The starting design was a nanobody modelled against a DUF6292 domain-containing protein from Rhodococcus, where it lay across several strands and their adjoining loops.

Target sequence: MSSRRRRAHDSADFDVSNEPGFRRYIEAVSASVGADLEHVHFTFCAEGAEGPASEAYIAVPRLRDAFPGREVALLWVPSGGWQLAVETSSTEDMIVLGSTTGSPVPQPSAVRALCEDYLHPSPR

Starting nanobody: QVQLVESGGGLVQAGGSLRLSCAASGFTLGNYIMRWYRQAPGKEREWVAAISYGSGSTYYADSVKGRFTISRDNAKNTVYLQMNSLKPEDTAVYYCNVIKFTGGGTARLYWGQGTQVTVSA

In silico complex, binder last:
């Protein structure tokens, strides 16, 4: 019975096809990784609409101790889910440290797990 | 090619005001999240303010809330930081920044060269 609690907390459906649902999802991920909303930046673009695609950027300041002087952030795009990345230089792509797999809209706890590998790295 | 050029820094007495500008080229500024950072000598770069895409929601670090205002003018492709009630602790080089997502799900962070703000007691 205790192993069946995922429905109440981990299996919540998120509808990222509209702005309120996308906002809810990004805020849930932000909370799960311990980022304040002031570190959350996103744009929403409905499928087929003009403008840049939906995307999100969540700075994760508590990971910056592992990468002094560099921005560390979670990046989200509709086609690829979440990537944890670190800044290099102003004219180069950020280096991807790790990514979520499977669904492009994983549960917020899966995104937290990605970050936790870099707070307390363990042998893999 | 993306470029960001900050201006408007200078020397000001505590309690004074400055308005910083960040002129963007190579992209349409209003389609991106624009941010201000600052770096004092010997310290890490710290985030100051951001303005989001679309409606232009604004966000501020606690240390500047109520004193600084970020805004943008899409017709001039420029973002601003109005700094009021300046304190010596605000002395830093101020940088503007844009996040541009690239193909493959990663991003680039572009920085300007910075503009010096010095607040004397």
């Amino acid at each position: 019975m205790s192993s069946r609690r995922r429905r109440a907390h981990d299996s919540a459906d998120f509808d990222v096809s509209n702005e309120p649902g996308f906002r809810r999802y990004i805020e849930a991920v932000s909370a799960s990784v311990g980022a304040d909303l002031e570190h959350v930046h996103f744009t929403f673009c409905a499928e087929g609409a003009e403008g840049p695609a939906s995307e999100a950027y969540i700075a994760v300041p508590r990971l910056r101790d592992a990468f002094p002087g560099r921005e560390v952030a979670l990046l989200w795009v509709p086609s690829g889910g979440w990537q944890l990345a670190v800044e290099t230089s102003s004219t180069e792509d950020m280096i991807v440290l790790g990514s979520t797999t499977g669904s492009p809209v994983p549960q917020p706890s899966a995104v937290r797990a990605l970050c936790e590998d870099y707070l307390h790295p363990s042998p893999r | 090619q993306v470029q960001l050029v900050e201006s408007g820094g200078g020397l000001v007495q505590a309690g004074g005001s400055l308005r910083l500008s960040c002129a963007a080229s190579g992209f349409t500024l209003g389609n991106y999240i624009m941010r201000w950072y600052r770096q004092a000598p010997g310290k890490e770069r710290e985030w100051v303010a951001a303005i989001s895409y679309g409606s232009g929601s604004t966000y501020y670090a606690d240390s500047v809330k109520g004193r600084f205002t970020i805004s943008r003018d899409n017709a001039k492709n420029t973002v601003y930081l109005q700094m009021n009630s300046l304190k010596p602790e605000d002395t830093a080089v101020y940088y503007c920044n844009v996040i541009k997502f690239t193909g493959g799900g990663t991003a680039r962070l572009y920085w300007g060269q910075g503009t010096q703000v010095t607040v004397s007691a």

Residues are numbered sequentially along each chain, not by an antibody scheme. None of these binders was made or assayed, so structures and binding effects alike are predictions.

CDR3 supplied much of the interface. Its Phe101 rested on target Glu55, Leu75 and Val77, Ala107 paired backbones with target Met94, Arg108 formed a salt bridge with target Asp93, and Ile99 and Leu109 met target Tyr57. In CDR1, Ile33 lay against target His41 and Phe42. Binder Arg35 and Tyr37 engaged target Glu71, while binder Arg45 and Trp111 held target Glu87.

The first mutant changed isoleucine 33 to histidine, threonine 102 to serine, alanine 107 to proline and arginine 108 to lysine. It was predicted to diminish binding greatly, and could not be placed reliably. Proline lacks a backbone amide hydrogen and may have disturbed the pairing with target Met94, though no substitution could be singled out.

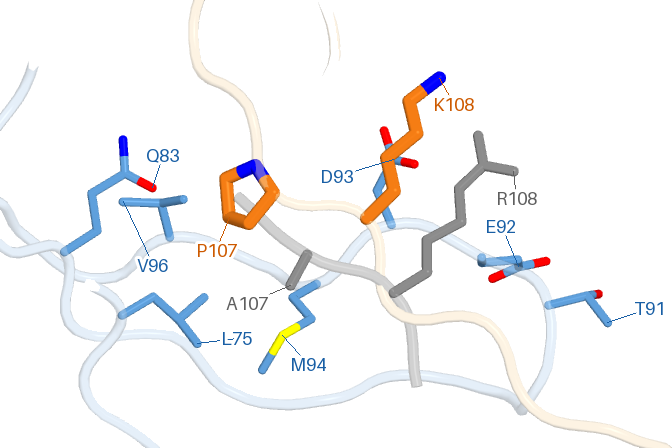
Alanine 107 to proline and arginine 108 to lysine near target Leu75, Asp93 and Met94, with old side chains gray, new ones orange and target residues blue. Here and below, any dashes link polar atoms that lie close in one sampled model; a bond that most other predictions lack is treated as absent in the text.

Changing asparagine 31 to glutamine, phenylalanine 101 to tyrosine, threonine 106 to tyrosine and tyrosine 110 to aspartate was expected to give a weaker binder. Tyr101 gained a hydrogen bond to the backbone of target Ala56, but position 106 lost its bond to target Met94 and position 31 left target Pro52. The losses may have outweighed the gain.

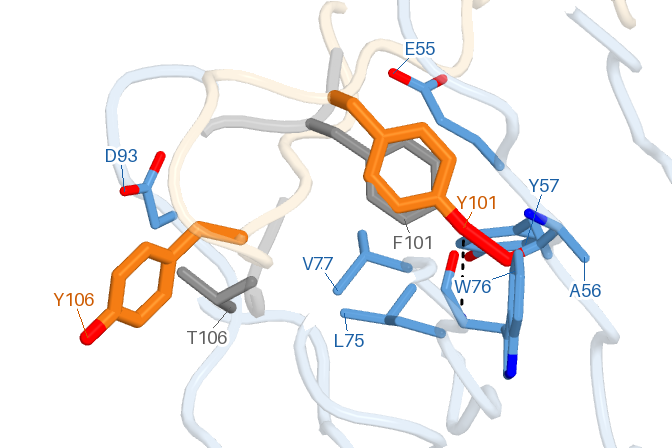
Phenylalanine 101 and threonine 106, each changed to tyrosine, near target Ala56 and Asp93.

Next came tyrosine 53 to lysine, phenylalanine 101 to histidine, alanine 107 to glycine and leucine 109 to lysine. Predicted binding fell sharply, and no dependable pose emerged. Together they plausibly removed too much hydrophobic cover from target Tyr57, Leu75 and Val77.

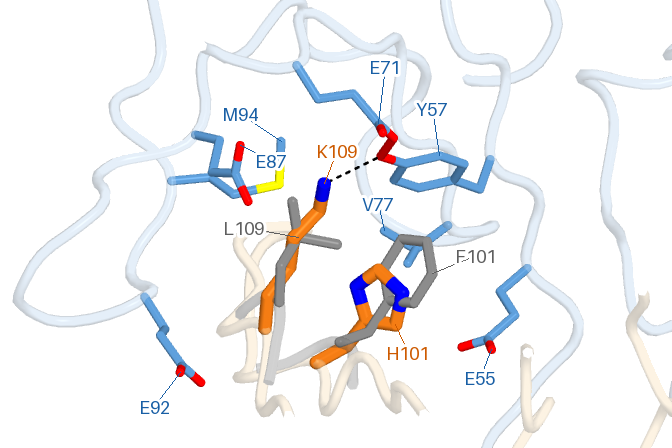
Leucine 109 to lysine and phenylalanine 101 to histidine near target Tyr57 and Val77.

Serine 55 to aspartate was predicted to boost binding, and this mutant became the running best. Neither residue held a lasting contact with the target. Elsewhere, binder Tyr110 settled against target Ser90 and binder Gly104 lost a hydrogen bond to target Gln83, but the contacts did not explain the gain.

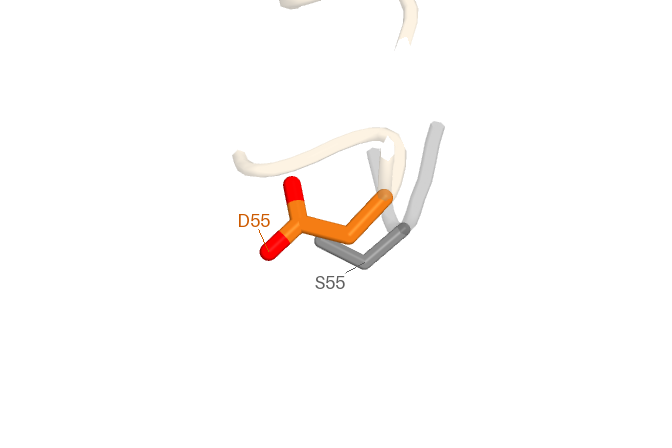
Serine 55 to aspartate, with no target residue near enough to draw.

On that background, threonine 106 to glycine was expected to make a much weaker binder. Threonine had touched target Asp93 and hydrogen-bonded to the backbone of target Met94, whereas the mutant found no reliable pose. Extending the glycine run at binder positions 103 to 105 may have left CDR3 too flexible.

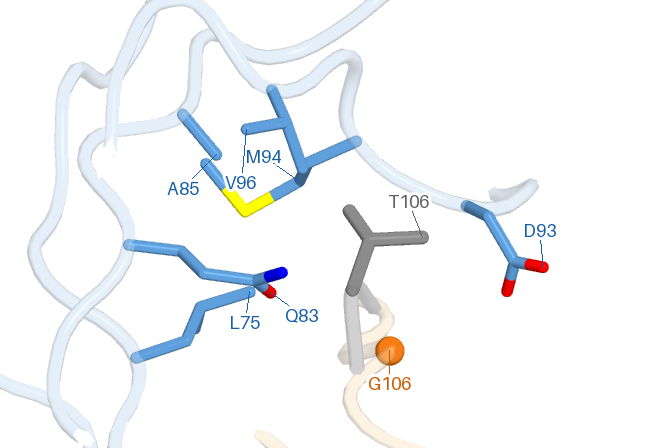
Threonine 106 to glycine near target Asp93 and Met94.

Isoleucine 33 to serine, phenylalanine 101 to asparagine, glycine 104 to serine and threonine 106 to lysine were together predicted to diminish binding severely. The placement became uncertain. Losing the ring that covered target Tyr57, Leu75 and Val77 was one possible cause.

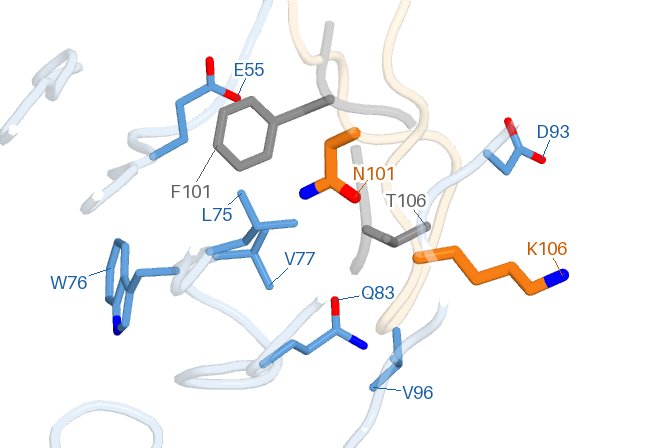
Phenylalanine 101 to asparagine and threonine 106 to lysine near target Leu75, Val77 and Asp93.

Another mutant combined tyrosine 53 to lysine, alanine 107 to isoleucine, leucine 109 to tyrosine and tyrosine 110 to histidine. It was expected to be a far weaker binder and had no trustworthy pose. Tyr53's hydrogen bonds to target Thr43 and Glu55 may have been missed, and the larger residues at 107 and 109 may have crowded the interface.

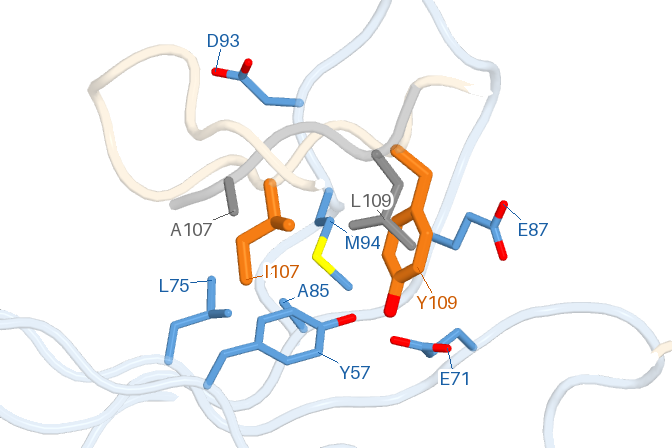
Leucine 109 to tyrosine and alanine 107 to isoleucine, laid onto the earlier design's pose near target Tyr57, Leu75 and Met94.

With tyrosine 53 to tryptophan, threonine 102 to serine, threonine 106 to arginine and alanine 107 to proline, predicted binding was greatly diminished. Trp53 reached target Cys45 and Pro52, and Arg106 formed a salt bridge with target Asp93. However, the nanobody shifted and lost the salt bridges from its Arg35 and Glu44 to target Glu71 and Arg64, respectively. The local gains apparently came at the expense of the wider fit.

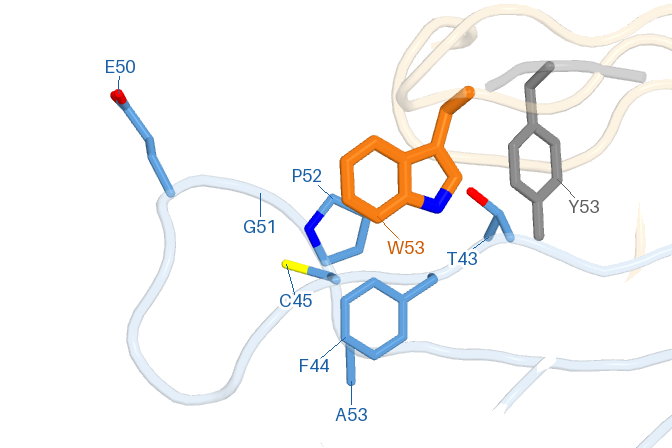
Tyrosine 53 to tryptophan near target Thr43, Cys45 and Pro52.

Asparagine 31 to tyrosine, serine 52 to lysine, tyrosine 53 to serine and glycine 103 to serine were expected to yield a stronger binder, and joined Asp55 in the running best. Where Ser52 had only grazed target Phe42, Lys52 hydrogen-bonded to the backbone of target Leu37 and Val40. Ser53 gave up the tyrosine's hydrogen bonds, binder Thr106 lost its bond to target Met94, and Tyr31 and Ser103 made no lasting contact. Lysine's long reach and charged tip suit exposed carbonyls, which may explain the gain, although its effect was not isolated.

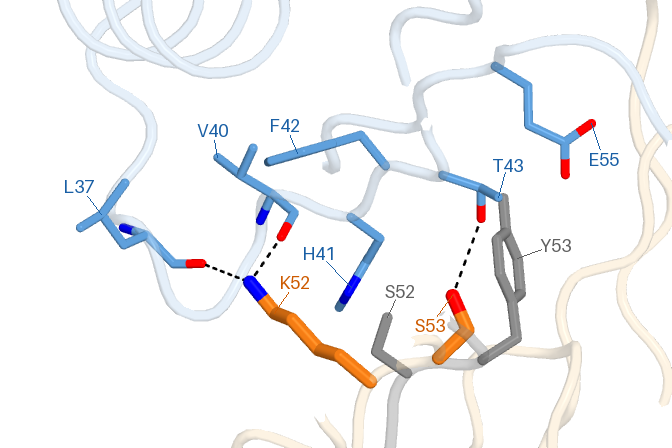
Tyrosine 53 to serine and serine 52 to lysine near target Leu37, Val40 and Thr43.

Glycine 30 to serine, tyrosine 31 to asparagine, isoleucine 33 to alanine and lysine 52 to asparagine were jointly predicted to diminish binding. Ala33 still touched target His41. The shorter Asn52 hydrogen-bonded to that histidine but lost the backbone bonds to target Leu37 and Val40, a plausible source of the decline.

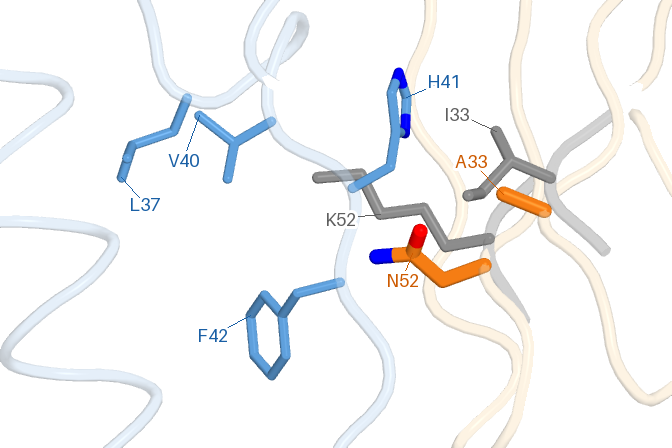
Lysine 52 to asparagine and isoleucine 33 to alanine near target Leu37, Val40 and His41.

Isoleucine 33 to glutamine alone was expected to produce a weaker binder. Glutamine kept the contact with target His41 and added a hydrogen bond to it. That bond perhaps failed to repay the cost of confining a long polar side chain.

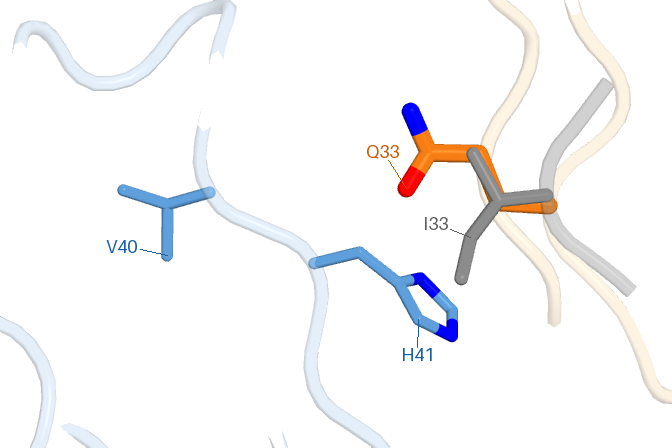
Isoleucine 33 to glutamine beside target Val40 and His41.

For alanine 107 to isoleucine, the prediction was a large loss of binding, without a credible pose. Alanine had sat against target Leu75 while its backbone bonded to target Met94. Such a close approach probably left little room for a branched side chain.

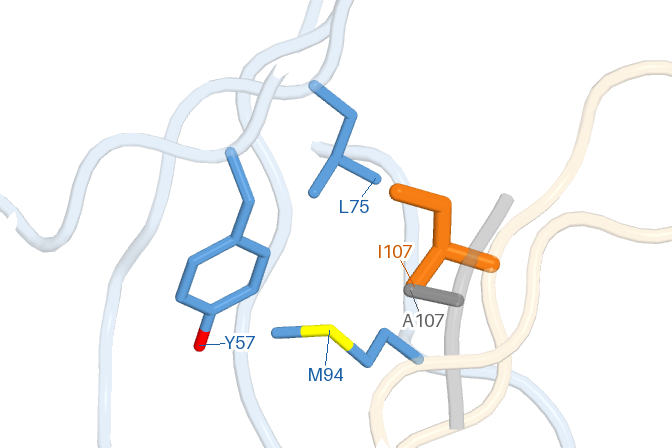
Alanine 107 to isoleucine near target Tyr57, Leu75 and Met94.

A mutant carrying isoleucine 33 to alanine, glycine 104 to serine, threonine 106 to leucine and alanine 107 to valine was expected to be a much weaker binder. Its position on the target was unresolved. Valine again put a branch beside target Leu75, consistent with crowding, but the other substitutions could have contributed.

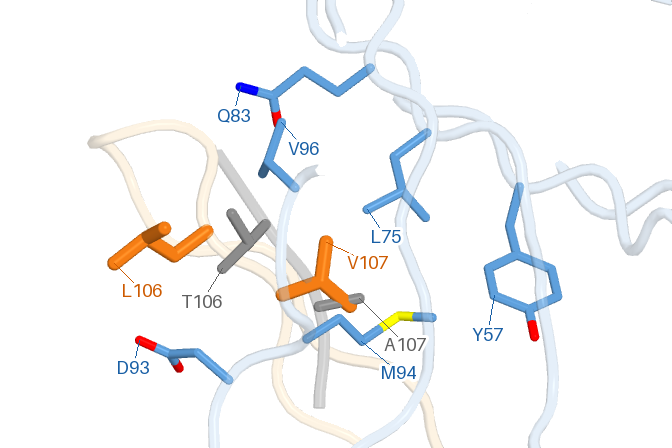
Alanine 107 to valine and threonine 106 to leucine near target Leu75, Asp93 and Met94.

Tyrosine 110 to serine was predicted to diminish binding. Tyrosine had only brushed target Thr91, and serine did the same with target Ser90. Farther away, binder Lys52 lost its bond to target Leu37 and binder Tyr59 left target Glu38, suggesting an indirect effect on how the nanobody sat.

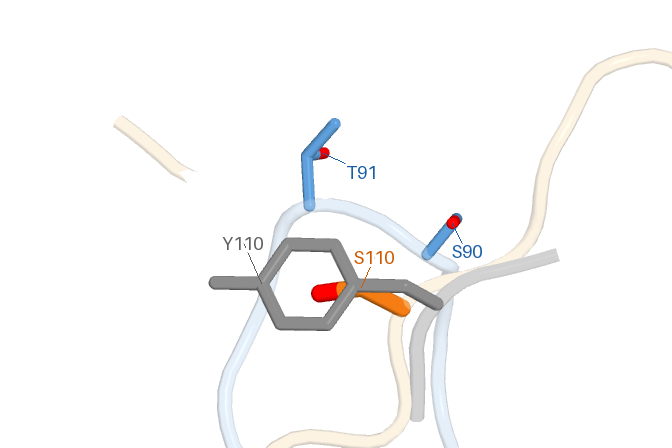
Tyrosine 110 to serine near target Ser90 and Thr91.

After tyrosine 59 to phenylalanine, glycine 105 to tyrosine, threonine 106 to asparagine and arginine 108 to tyrosine, a far weaker binder was expected. No convincing pose remained. Arg108 had lain along target Thr91, Glu92 and Asp93, and removing its charge from this acidic loop may have been part of the cost.

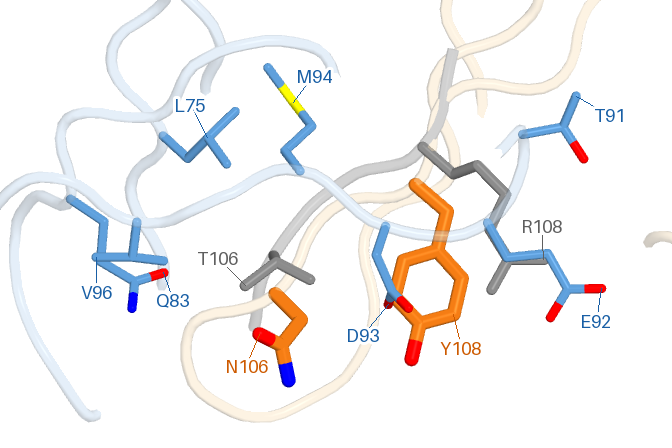
Arginine 108 to tyrosine and threonine 106 to asparagine near target Thr91, Glu92 and Asp93.

Isoleucine 33 to alanine, now by itself, was predicted to boost binding and entered the running best. Alanine stayed against target His41, binder Ile99 joined it there, and binder Lys52 added hydrogen bonds to that histidine and the backbone of target Glu38. The smaller side chain seemingly let its neighbours approach, a benefit that the earlier combinations may have masked.

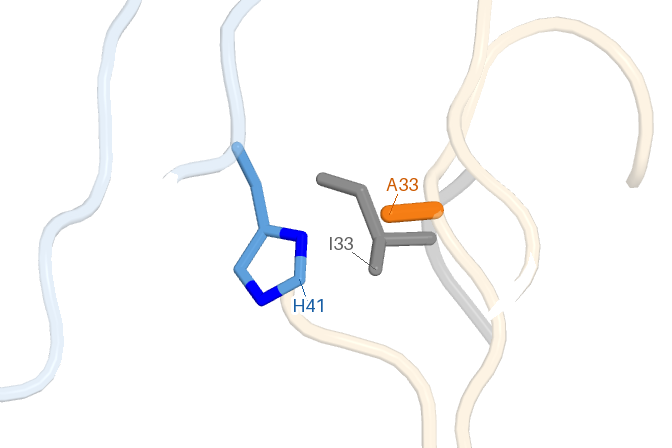
Isoleucine 33 to alanine beside target His41.

Leucine 109 to methionine was expected to give a weaker binder. Methionine stayed against target Glu71 and Glu87 but lost target Tyr57. Binder Ile99 also left target His41, and binder Lys52 lost its bond to target Glu38. Leucine's branched shape probably filled this spot better.

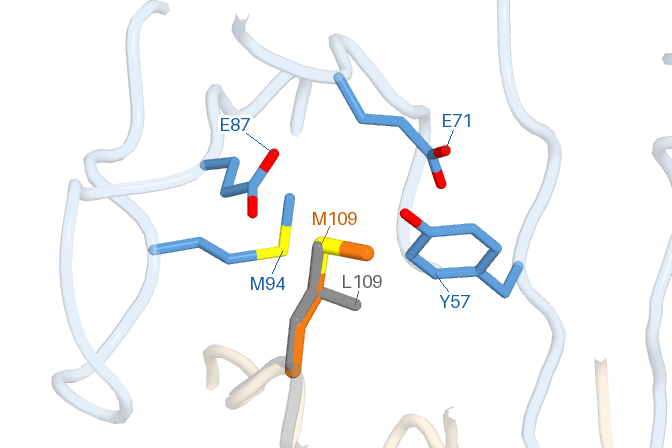
Leucine 109 to methionine near target Tyr57, Glu71 and Glu87.

The best design overall therefore carried Tyr31, Ala33, Lys52, Ser53, Asp55 and Ser103. It was expected to be a much stronger binder than the start, and its interface was modelled with confidence.

Final nanobody: QVQLVESGGGLVQAGGSLRLSCAASGFTLGYYAMRWYRQAPGKEREWVAAIKSGDGSTYYADSVKGRFTISRDNAKNTVYLQMNSLKPEDTAVYYCNVIKFTSGGTARLYWGQGTQVTVSA

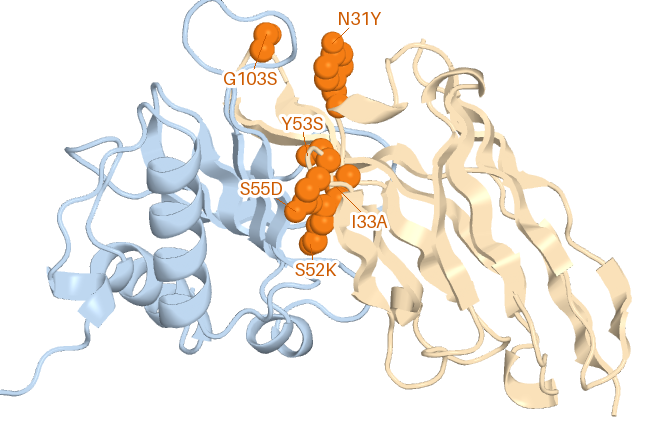
The final complex, with the target pale blue, the binder pale orange and side chains that differ from the start as orange spheres.

Against this target, the predictions favored a close-fitting CDR3: aromatic Phe101 over target Tyr57, Leu75 and Val77, small Ala107 pairing backbones with target Met94, positive Arg108 at target Asp93, and aliphatic Ile99 and Leu109 on target Tyr57. Binder Arg35, Tyr37, Arg45 and Trp111, never varied, supplied charges and hydrogen bonds for target Glu71 and Glu87. Around target His41, the preferred arrangement was a small residue at binder position 33 and a lysine at 52 reaching the target backbone. The predictions argued most strongly against glycine at binder position 106 and branched bulk at 107, and also against glutamine at 33, methionine at 109 and serine at 110.